# A minibinder against the bacterial glycine cleavage system H protein

Target, the H protein: MSTYPDDLLYSRDHTWARVDDTVVTIGITDFAQENLGDIISVDLYTVDSAVKQGEPFGLIESSKATVELIAPVSGDIIAVNEDLFDDVGVLECDVYDAGWMIAVAIDRVDELDDLLDPDDYEEYVDQVQGRR

Starting binder, 80 residues: SRREFFRRLREALRGDSEALRRFIRENYDDARRYLPMSDAQFRRIAERVLVLRSEAYLELLRGILRNAYERFAAEERARQ

Folding the sequences together gives this model.
Amino acid sequence: MSTYPDDLLYSRDHTWARVDDTVVTIGITDFAQENLGDIISVDLYTVDSAVKQGEPFGLIESSKATVELIAPVSGDIIAVNEDLFDDVGVLECDVYDAGWMIAVAIDRVDELDDLLDPDDYEEYVDQVQGRR
Amino acid sequence: SRREFFRRLREALRGDSEALRRFIRENYDDARRYLPMSDAQFRRIAERVLVLRSEAYLELLRGILRNAYERFAAEERARQ
Repeated sequence: MSTYPDDLLYSRDHTWARVDDTVVTIGITDFAQENLGDIISVDLYTVDSAVKQGEPFGLIESSKATVELIAPVSGDIIAVNEDLFDDVGVLECDVYDAGWMIAVAIDRVDELDDLLDPDDYEEYVDQVQGRR
Repeated sequence: SRREFFRRLREALRGDSEALRRFIRENYDDARRYLPMSDAQFRRIAERVLVLRSEAYLELLRGILRNAYERFAAEERARQ
């Protein structure tokens, strides 16, 4: 259950990134989903919005907190998963497929070098949980 | 009108948080009409901004509004 998908990159803000040429699909990791508790709503920037690495692209409200969604890469949003506005339940079942949030046409490919592979992300999660 | 809505939006984005809240309150129906947001999403965000006075939702909305204005402005430049 703690194994993170092999085909993704990850941010320290607990987003995943699936890279397909210059289009990057983004969502939250199952670690992030589990720590949020009961998700109440997801609200995202709109198509054609510009996003920057390290800056917000949306907001999650949960029973525990309201949390900013932080972009792992810079670019223009070309697609938004609008199903999430009516049914956040997919995030509890499938964060890595049906639970995708935005797709970004990236403009700074070198930013991918800042992202973690699955093994490095797992080590990071262990570190933030006080495990070694 | 759509142009007048976006002119008022530009002015509100230059102001402080209360200016933006006032803009949403005074232009609520036009915002529902002209913004690229679902009605359900807009109503939820607007309630949290205006009634609950959430700063997190205000900043989310500011980001959405800034991007909507930038798109409008680009469209107007292309018409010239």

The site was an acidic face of the target, built around strands carrying Ser41, Asp43, Leu59 and Glu61, with Tyr45 in a loop and Phe85 in a nearby helix. The binder met it mainly through helices 3 and 4. All structures and binding changes described here came from computation, and none was measured. Each variant was compared with the parent sequence, meaning the best design up to that point.

## Helix 3 and the acidic strands

The first variant was p.Arg44Asp. The binder's Arg44, in helix 3, rested against the target's Ser41 and formed a salt bridge with Asp43. Predicted binding was far weaker, and the binder could not be placed reliably. Aspartate probably replaced an attraction to Asp43 with repulsion, besides having much less reach.

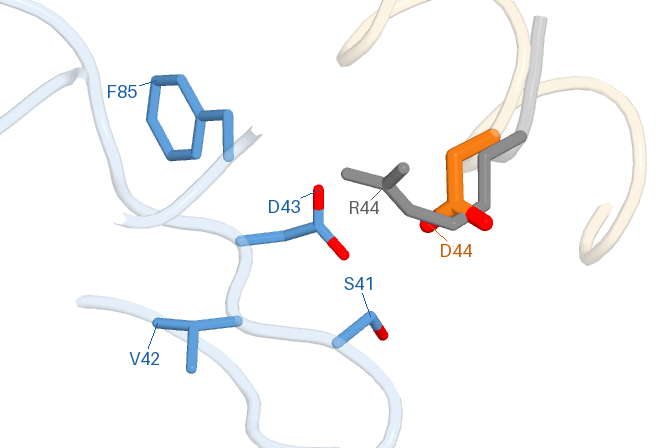
The p.Arg44Asp change near target Ser41, Val42, Asp43 and Phe85, with the old side chain gray, the new one orange and target residues blue. Only one of the repeated predictions is pictured each time, with dashes for its possible hydrogen bonds; the discussion ignores those that don't recur across predictions.

Next door, p.Ile45Asn changed a binder residue that lay against the target's Asp43. This variant ranked worse. Asn45 only grazed Asp43, and the binder's Arg44 lost its contact with Ser41. The nonpolar bulk of isoleucine may have helped seat this turn of helix.

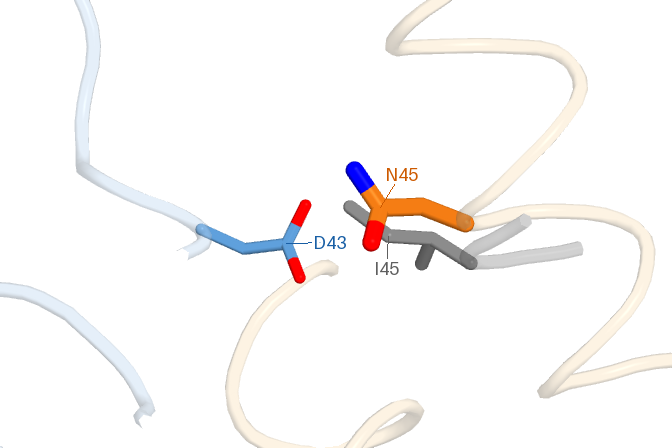
Close-up of p.Ile45Asn beside target Asp43.

One turn along, p.Arg48Met replaced the arginine that paired with the target's Glu61. It ranked far worse, with no dependable model of the complex. Methionine is long and flexible but uncharged, so the missing salt bridge was the likely cause.

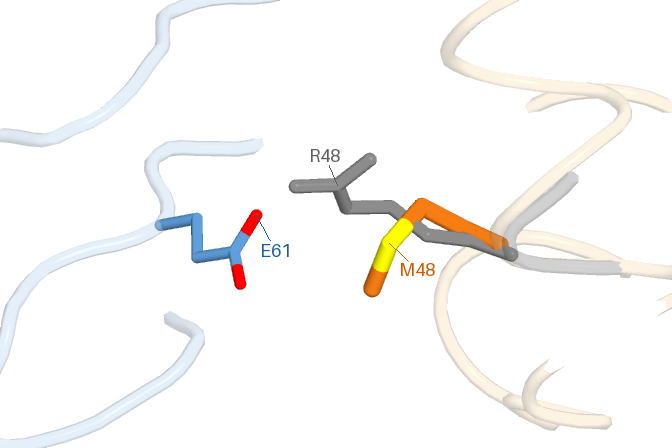
The p.Arg48Met variant overlaid on the parent's pose, near target Glu61.

With p.Arg44Gln, the binder's contact point for target Ser41 and Asp43 became a neutral amide. The prediction was much weaker binding and an uncertain placement. Glutamine brings no negative charge, which suggested that repulsion was not the whole story with aspartate: arginine's own charge and reach seemed to matter.

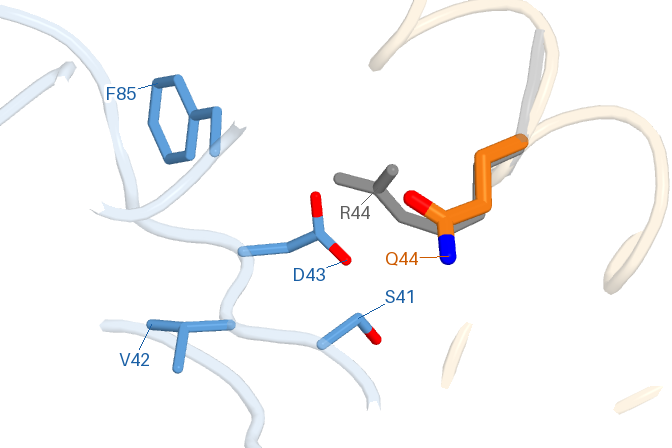
The p.Arg44Gln variant overlaid on the parent's pose, with target Ser41, Val42, Asp43 and Phe85.

## Helix 4 and the adjoining face of helix 3

In helix 4, p.Arg71Gln altered a residue that leaned on the target's Asp48 and formed a salt bridge with it. The ranking was essentially unchanged, and the parent was kept. Gln71 hardly reached Asp48, so that ion pair apparently contributed little. Salt bridges at an interface's edge often do, because water competes for both charges.

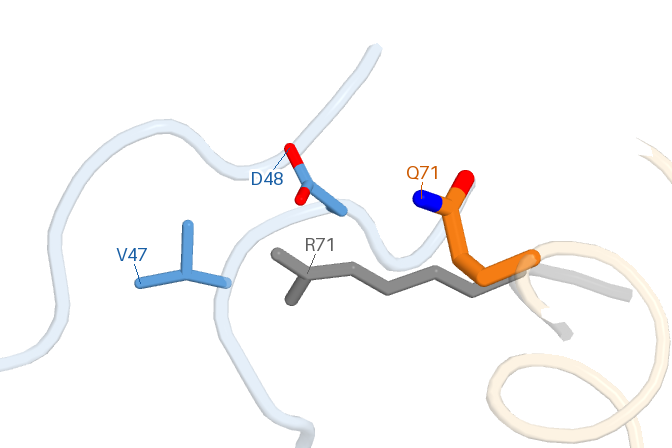
Close-up of p.Arg71Gln with target Val47 and Asp48.

Back in helix 3, p.Ile45Tyr put an aromatic ring where isoleucine had touched the target's Asp43. The variant ranked far worse and had no trustworthy binding position. Taken with the asparagine result, this suggested a spot suited to a moderately sized nonpolar side chain, with too little room for tyrosine.

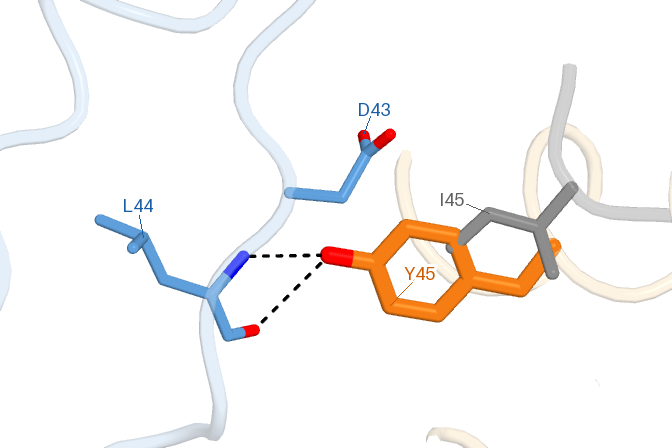
Close-up of p.Ile45Tyr with target Asp43 and Leu44.

The change p.Arg48Ile swapped the binder's salt-bridge partner for Glu61 for a branched hydrocarbon. Predicted binding weakened sharply, and the arrangement of the complex was left in doubt. Like methionine, isoleucine offered nothing to the target's carboxylate, which again pointed to a need for positive charge.

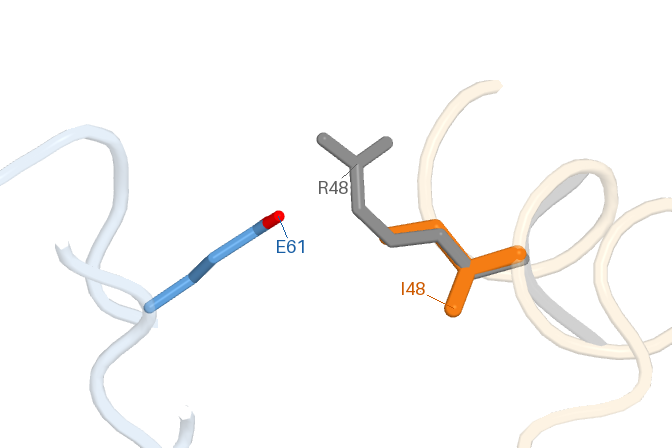
The p.Arg48Ile variant laid onto the parent's pose, beside target Glu61.

Then came p.Arg66Leu, at a helix 4 position where arginine had no persistent contact with the target. It ranked better and became the parent sequence. Leu66 had no lasting contact either, so the interface did not explain the gain. An effect on the binder's own packing was possible, but that was only a guess.

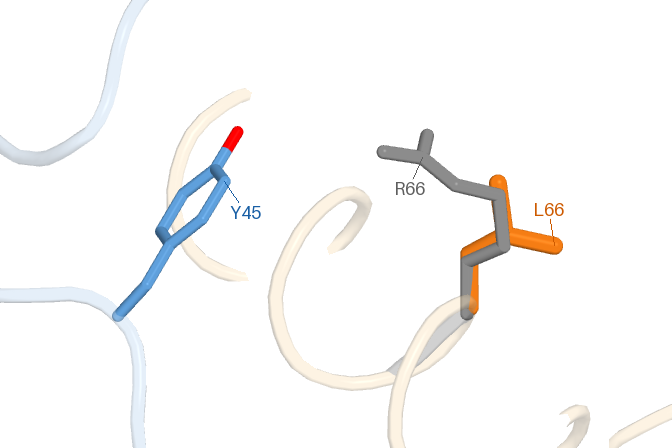
Close-up of p.Arg66Leu, with target Tyr45 drawn.

Earlier in helix 4, p.Ala56Ile enlarged the small binder residue that sat against the target's Leu59. Predicted binding was much weaker. Ile56 still met Leu59 and also reached Glu68, but two hydrogen bonds disappeared: binder Tyr57 to target Ser41, and binder Asn67 to the backbone of target Ala50. The added bulk may have levered the helix out of position.

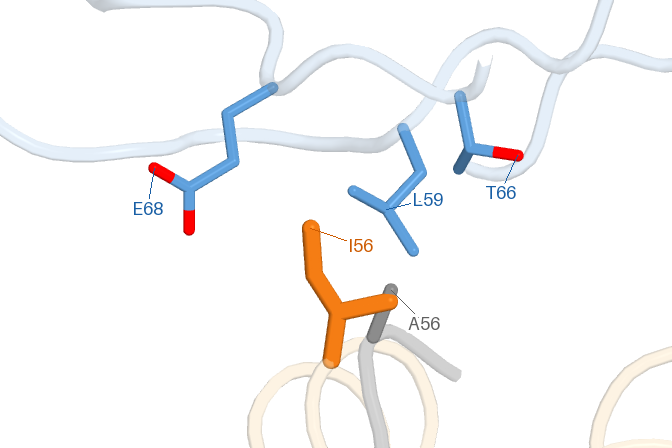
Close-up of p.Ala56Ile with target Leu59, Thr66 and Glu68.

The double variant p.Arg44Leu/p.Arg48Asn changed two helix 3 arginines. In the parent, Arg44 touched the target's Ser41, paired with Asp43 and hydrogen-bonded to the Phe85 backbone, while Arg48 paired with Glu61. It ranked far worse, and no reliable placement emerged. The two effects could not be separated, although removing either arginine had already been costly.

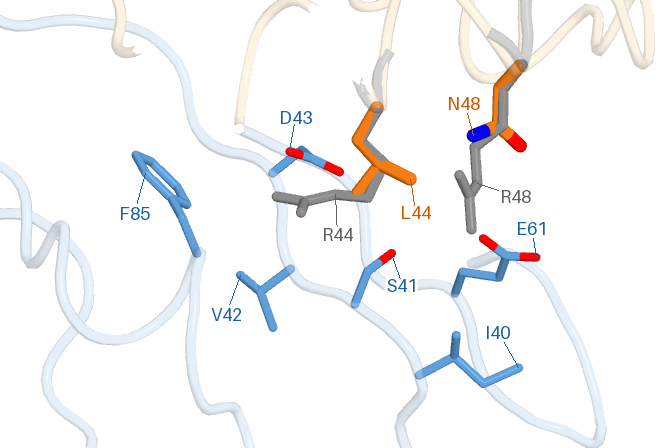
The p.Arg44Leu/p.Arg48Asn variant overlaid on the parent's pose, with target Ile40, Ser41, Val42, Asp43, Glu61 and Phe85.

With p.Ala56Phe, a ring replaced the methyl group facing the target's Leu59. The result was far weaker predicted binding. Phe56 contacted Leu59 and Thr66, and the binder's Met37 picked up the target's Thr46. The extra contacts did not account for the decline, but it fitted the idea that a larger residue here disturbed the binder's seating.

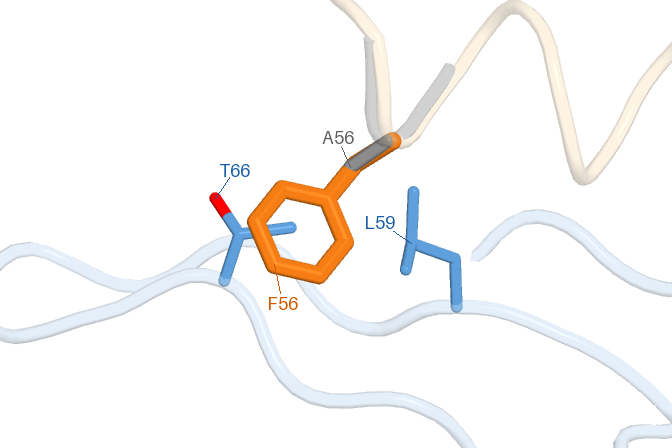
Close-up of p.Ala56Phe with target Leu59 and Thr66.

The variant p.Arg44Pro/p.Leu60Ile changed both helices. Arg44 had engaged the target's Ser41, Asp43 and Phe85 backbone, and Leu60 had nestled against Tyr45, Gly58 and Leu59. This pair ranked far worse, with the binder's position unresolved. Proline removes the charge and tends to break helices, so it could plausibly have been enough alone. The effect of Ile60 remained unknown.

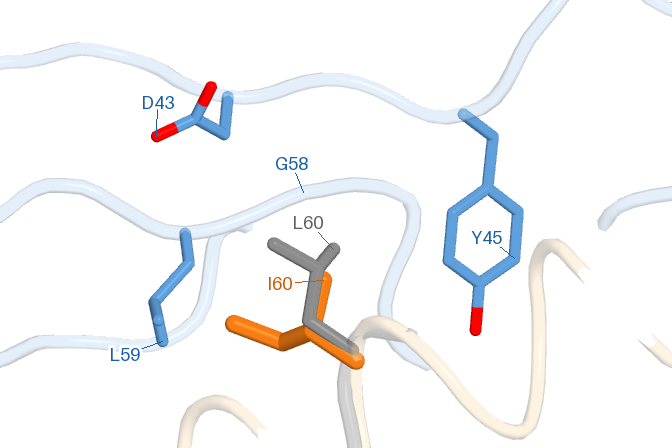
The p.Leu60Ile change, with the variant laid onto the parent's pose, near target Asp43, Tyr45, Gly58 and Leu59.

Another change at the alanine touching target Leu59 was p.Ala56Leu. Predicted binding fell steeply, and the complex could not be modelled with any certainty. Leucine suits helices well and lacks isoleucine's branch near the backbone, so size looked like the problem shared by all three replacements.

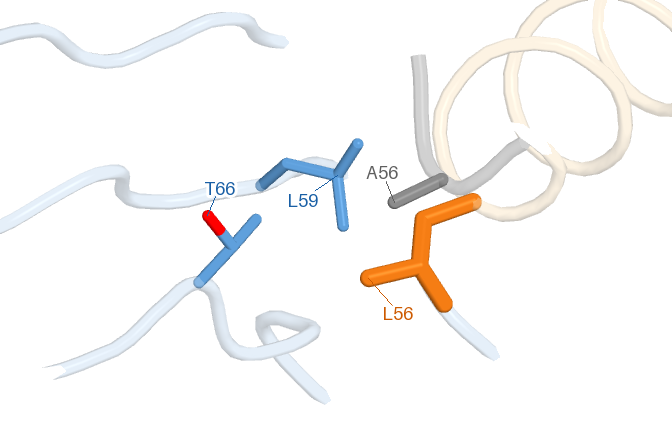
Close-up of p.Ala56Leu with target Leu59 and Thr66.

Farther along helix 4, p.Arg71Lys exchanged one cation for another. In this parent, Arg71 lay against the target's Asp48 and hydrogen-bonded to its backbone. The variant ranked about level and was not carried forward. Lys71 kept the contact and formed a salt bridge with Asp48. Since glutamine had also made little difference, the position appeared tolerant.

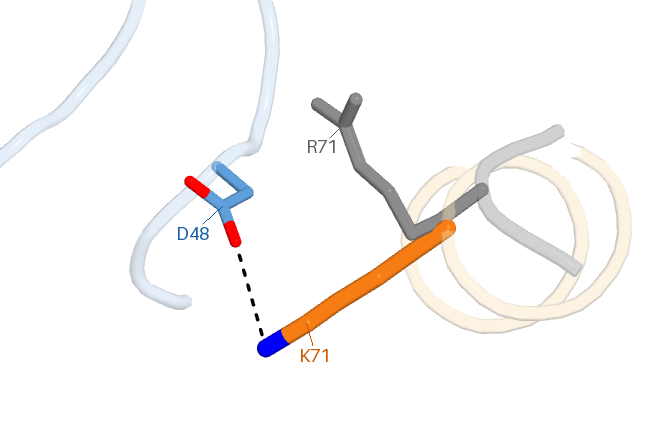
Close-up of p.Arg71Lys beside target Asp48.

## Helix 3, its leading loop and the target's Phe85 helix

Near the start of helix 3, p.Ala40Ile enlarged a residue that only brushed the target's Asp86. Predicted binding was stronger, and this became the parent sequence. Ile40 settled against Asp86, while the binder's Ser38 gained contact with Phe85 and its Gln41 with Asp43. Unlike Ala56, this alanine seemed to have spare room beside it, and filling that room may have steadied the neighbouring residues.

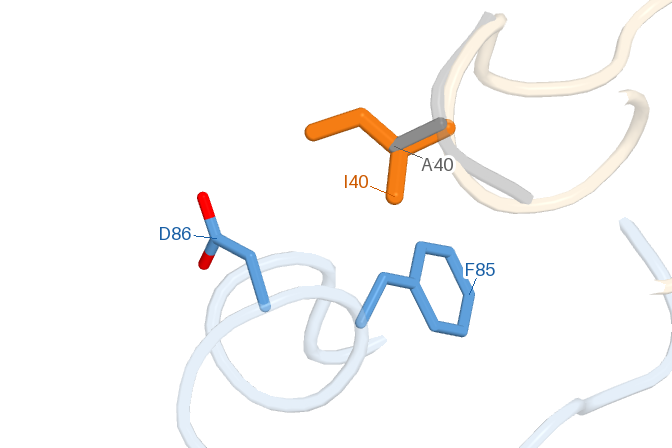
Close-up of p.Ala40Ile with target Phe85 and Asp86.

The variant p.Ser38Val/p.Leu52Arg combined a loop change with one late in helix 3. Ser38 had touched the target's Phe85, whereas Leu52 had no consistent partner on the target. It ranked better, and both changes passed into the parent sequence. Val38 lay against Glu82 as well as Phe85, and Arg52 joined Arg48 in pairing with Glu61. Nonpolar cover for an aromatic ring and another cation near a carboxylate were both plausible benefits, but neither was tested alone.

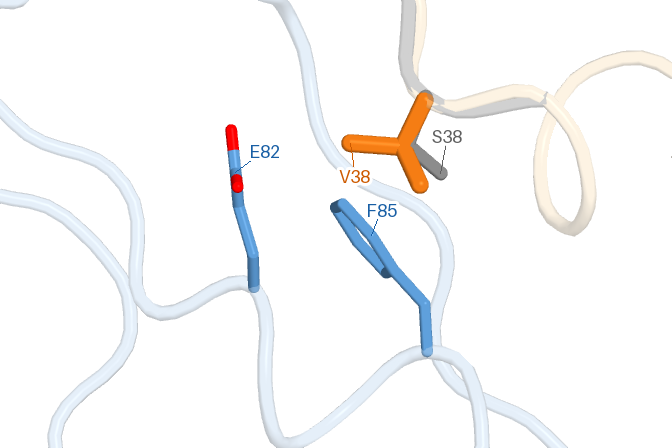
Close-up of p.Ser38Val with target Glu82 and Phe85.

In p.Val38Glu/p.Arg44Val, the first change replaced the valine resting on target Glu82 and Phe85. The second replaced the arginine that touched Ser41, paired with Asp43 and hydrogen-bonded to the backbones of Val42 and Phe85. Predicted binding was far weaker, with no credible placement. Glu38 may have been repelled by Glu82, but every earlier loss of Arg44 had fared as badly, so its share was unclear.

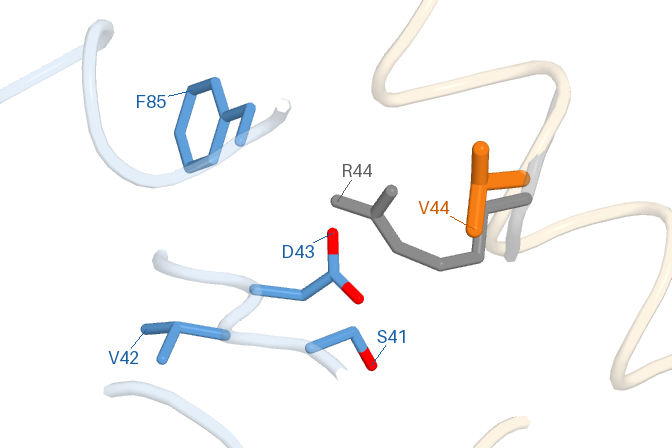
The p.Arg44Val change, with the variant overlaid on the parent's pose, near target Ser41, Val42, Asp43 and Phe85.

The variant p.Phe42Leu/p.Ile45Leu altered two nonpolar residues in helix 3. Phe42 had no regular contact with the target, and Ile45 lay against Asp43. It ranked far worse. Leu42 stayed clear of the target and Leu45 still met Asp43, but the surroundings shifted. The binder's Val38 lost Glu82 and Phe85, and its Gln41 lost Phe85. Meanwhile Arg44 came to rest on Phe85, Arg48 formed a salt bridge with Asp43, and Leu60 touched Asp43. Altered packing may have repositioned helix 3, though neither change could be singled out.

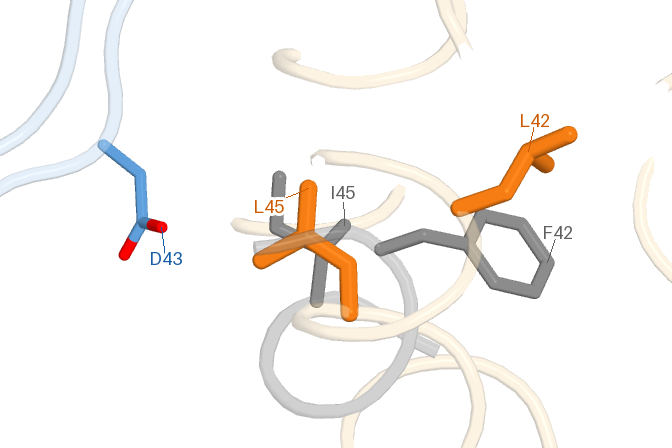
Close-up of p.Phe42Leu/p.Ile45Leu with target Asp43.

## The interface as a whole

The best design carried p.Ser38Val/p.Ala40Ile/p.Leu52Arg/p.Arg66Leu. It ranked far better than the starting binder, and its interface was predicted with confidence.

Its sequence: SRREFFRRLREALRGDSEALRRFIRENYDDARRYLPMVDIQFRRIAERVLVRRSEAYLELLRGILLNAYERFAAEERARQ

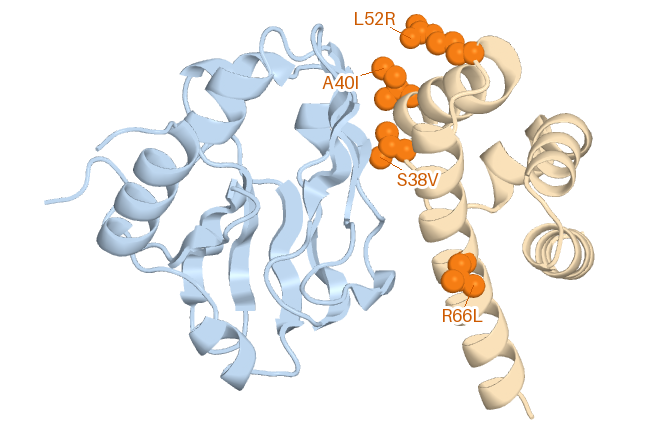
The final complex, with the target pale blue, the binder pale orange and side chains that differ from the start shown as orange spheres.

The predictions favored, above all, arginine at binder positions 44 and 48, facing the target's Asp43 and Glu61. Arg44 also hydrogen-bonded to the target backbone, and every variant lacking either arginine ranked far worse. Not every salt bridge mattered as much: position 71, opposite Asp48, accepted glutamine or lysine with little effect.

Shape mattered beside those charges. The predictions favored a small alanine at binder position 56 against target Leu59, and isoleucine at 45 against Asp43. Along helix 4, Tyr57 hydrogen-bonded to the target's Ser41 and Glu61, Leu60 and Ile64 covered Tyr45, and Asn67 met Ser49 and Ala50, although none of these was varied alone.

The gains came from isoleucine at binder position 40 against target Asp86, from Val38 and Arg52 as a pair, and from Leu66 for reasons the contacts left open. The predictions argued against removing either central arginine, enlarging Ala56, putting asparagine or tyrosine at 45, or changing Phe42 and Ile45 to leucine together.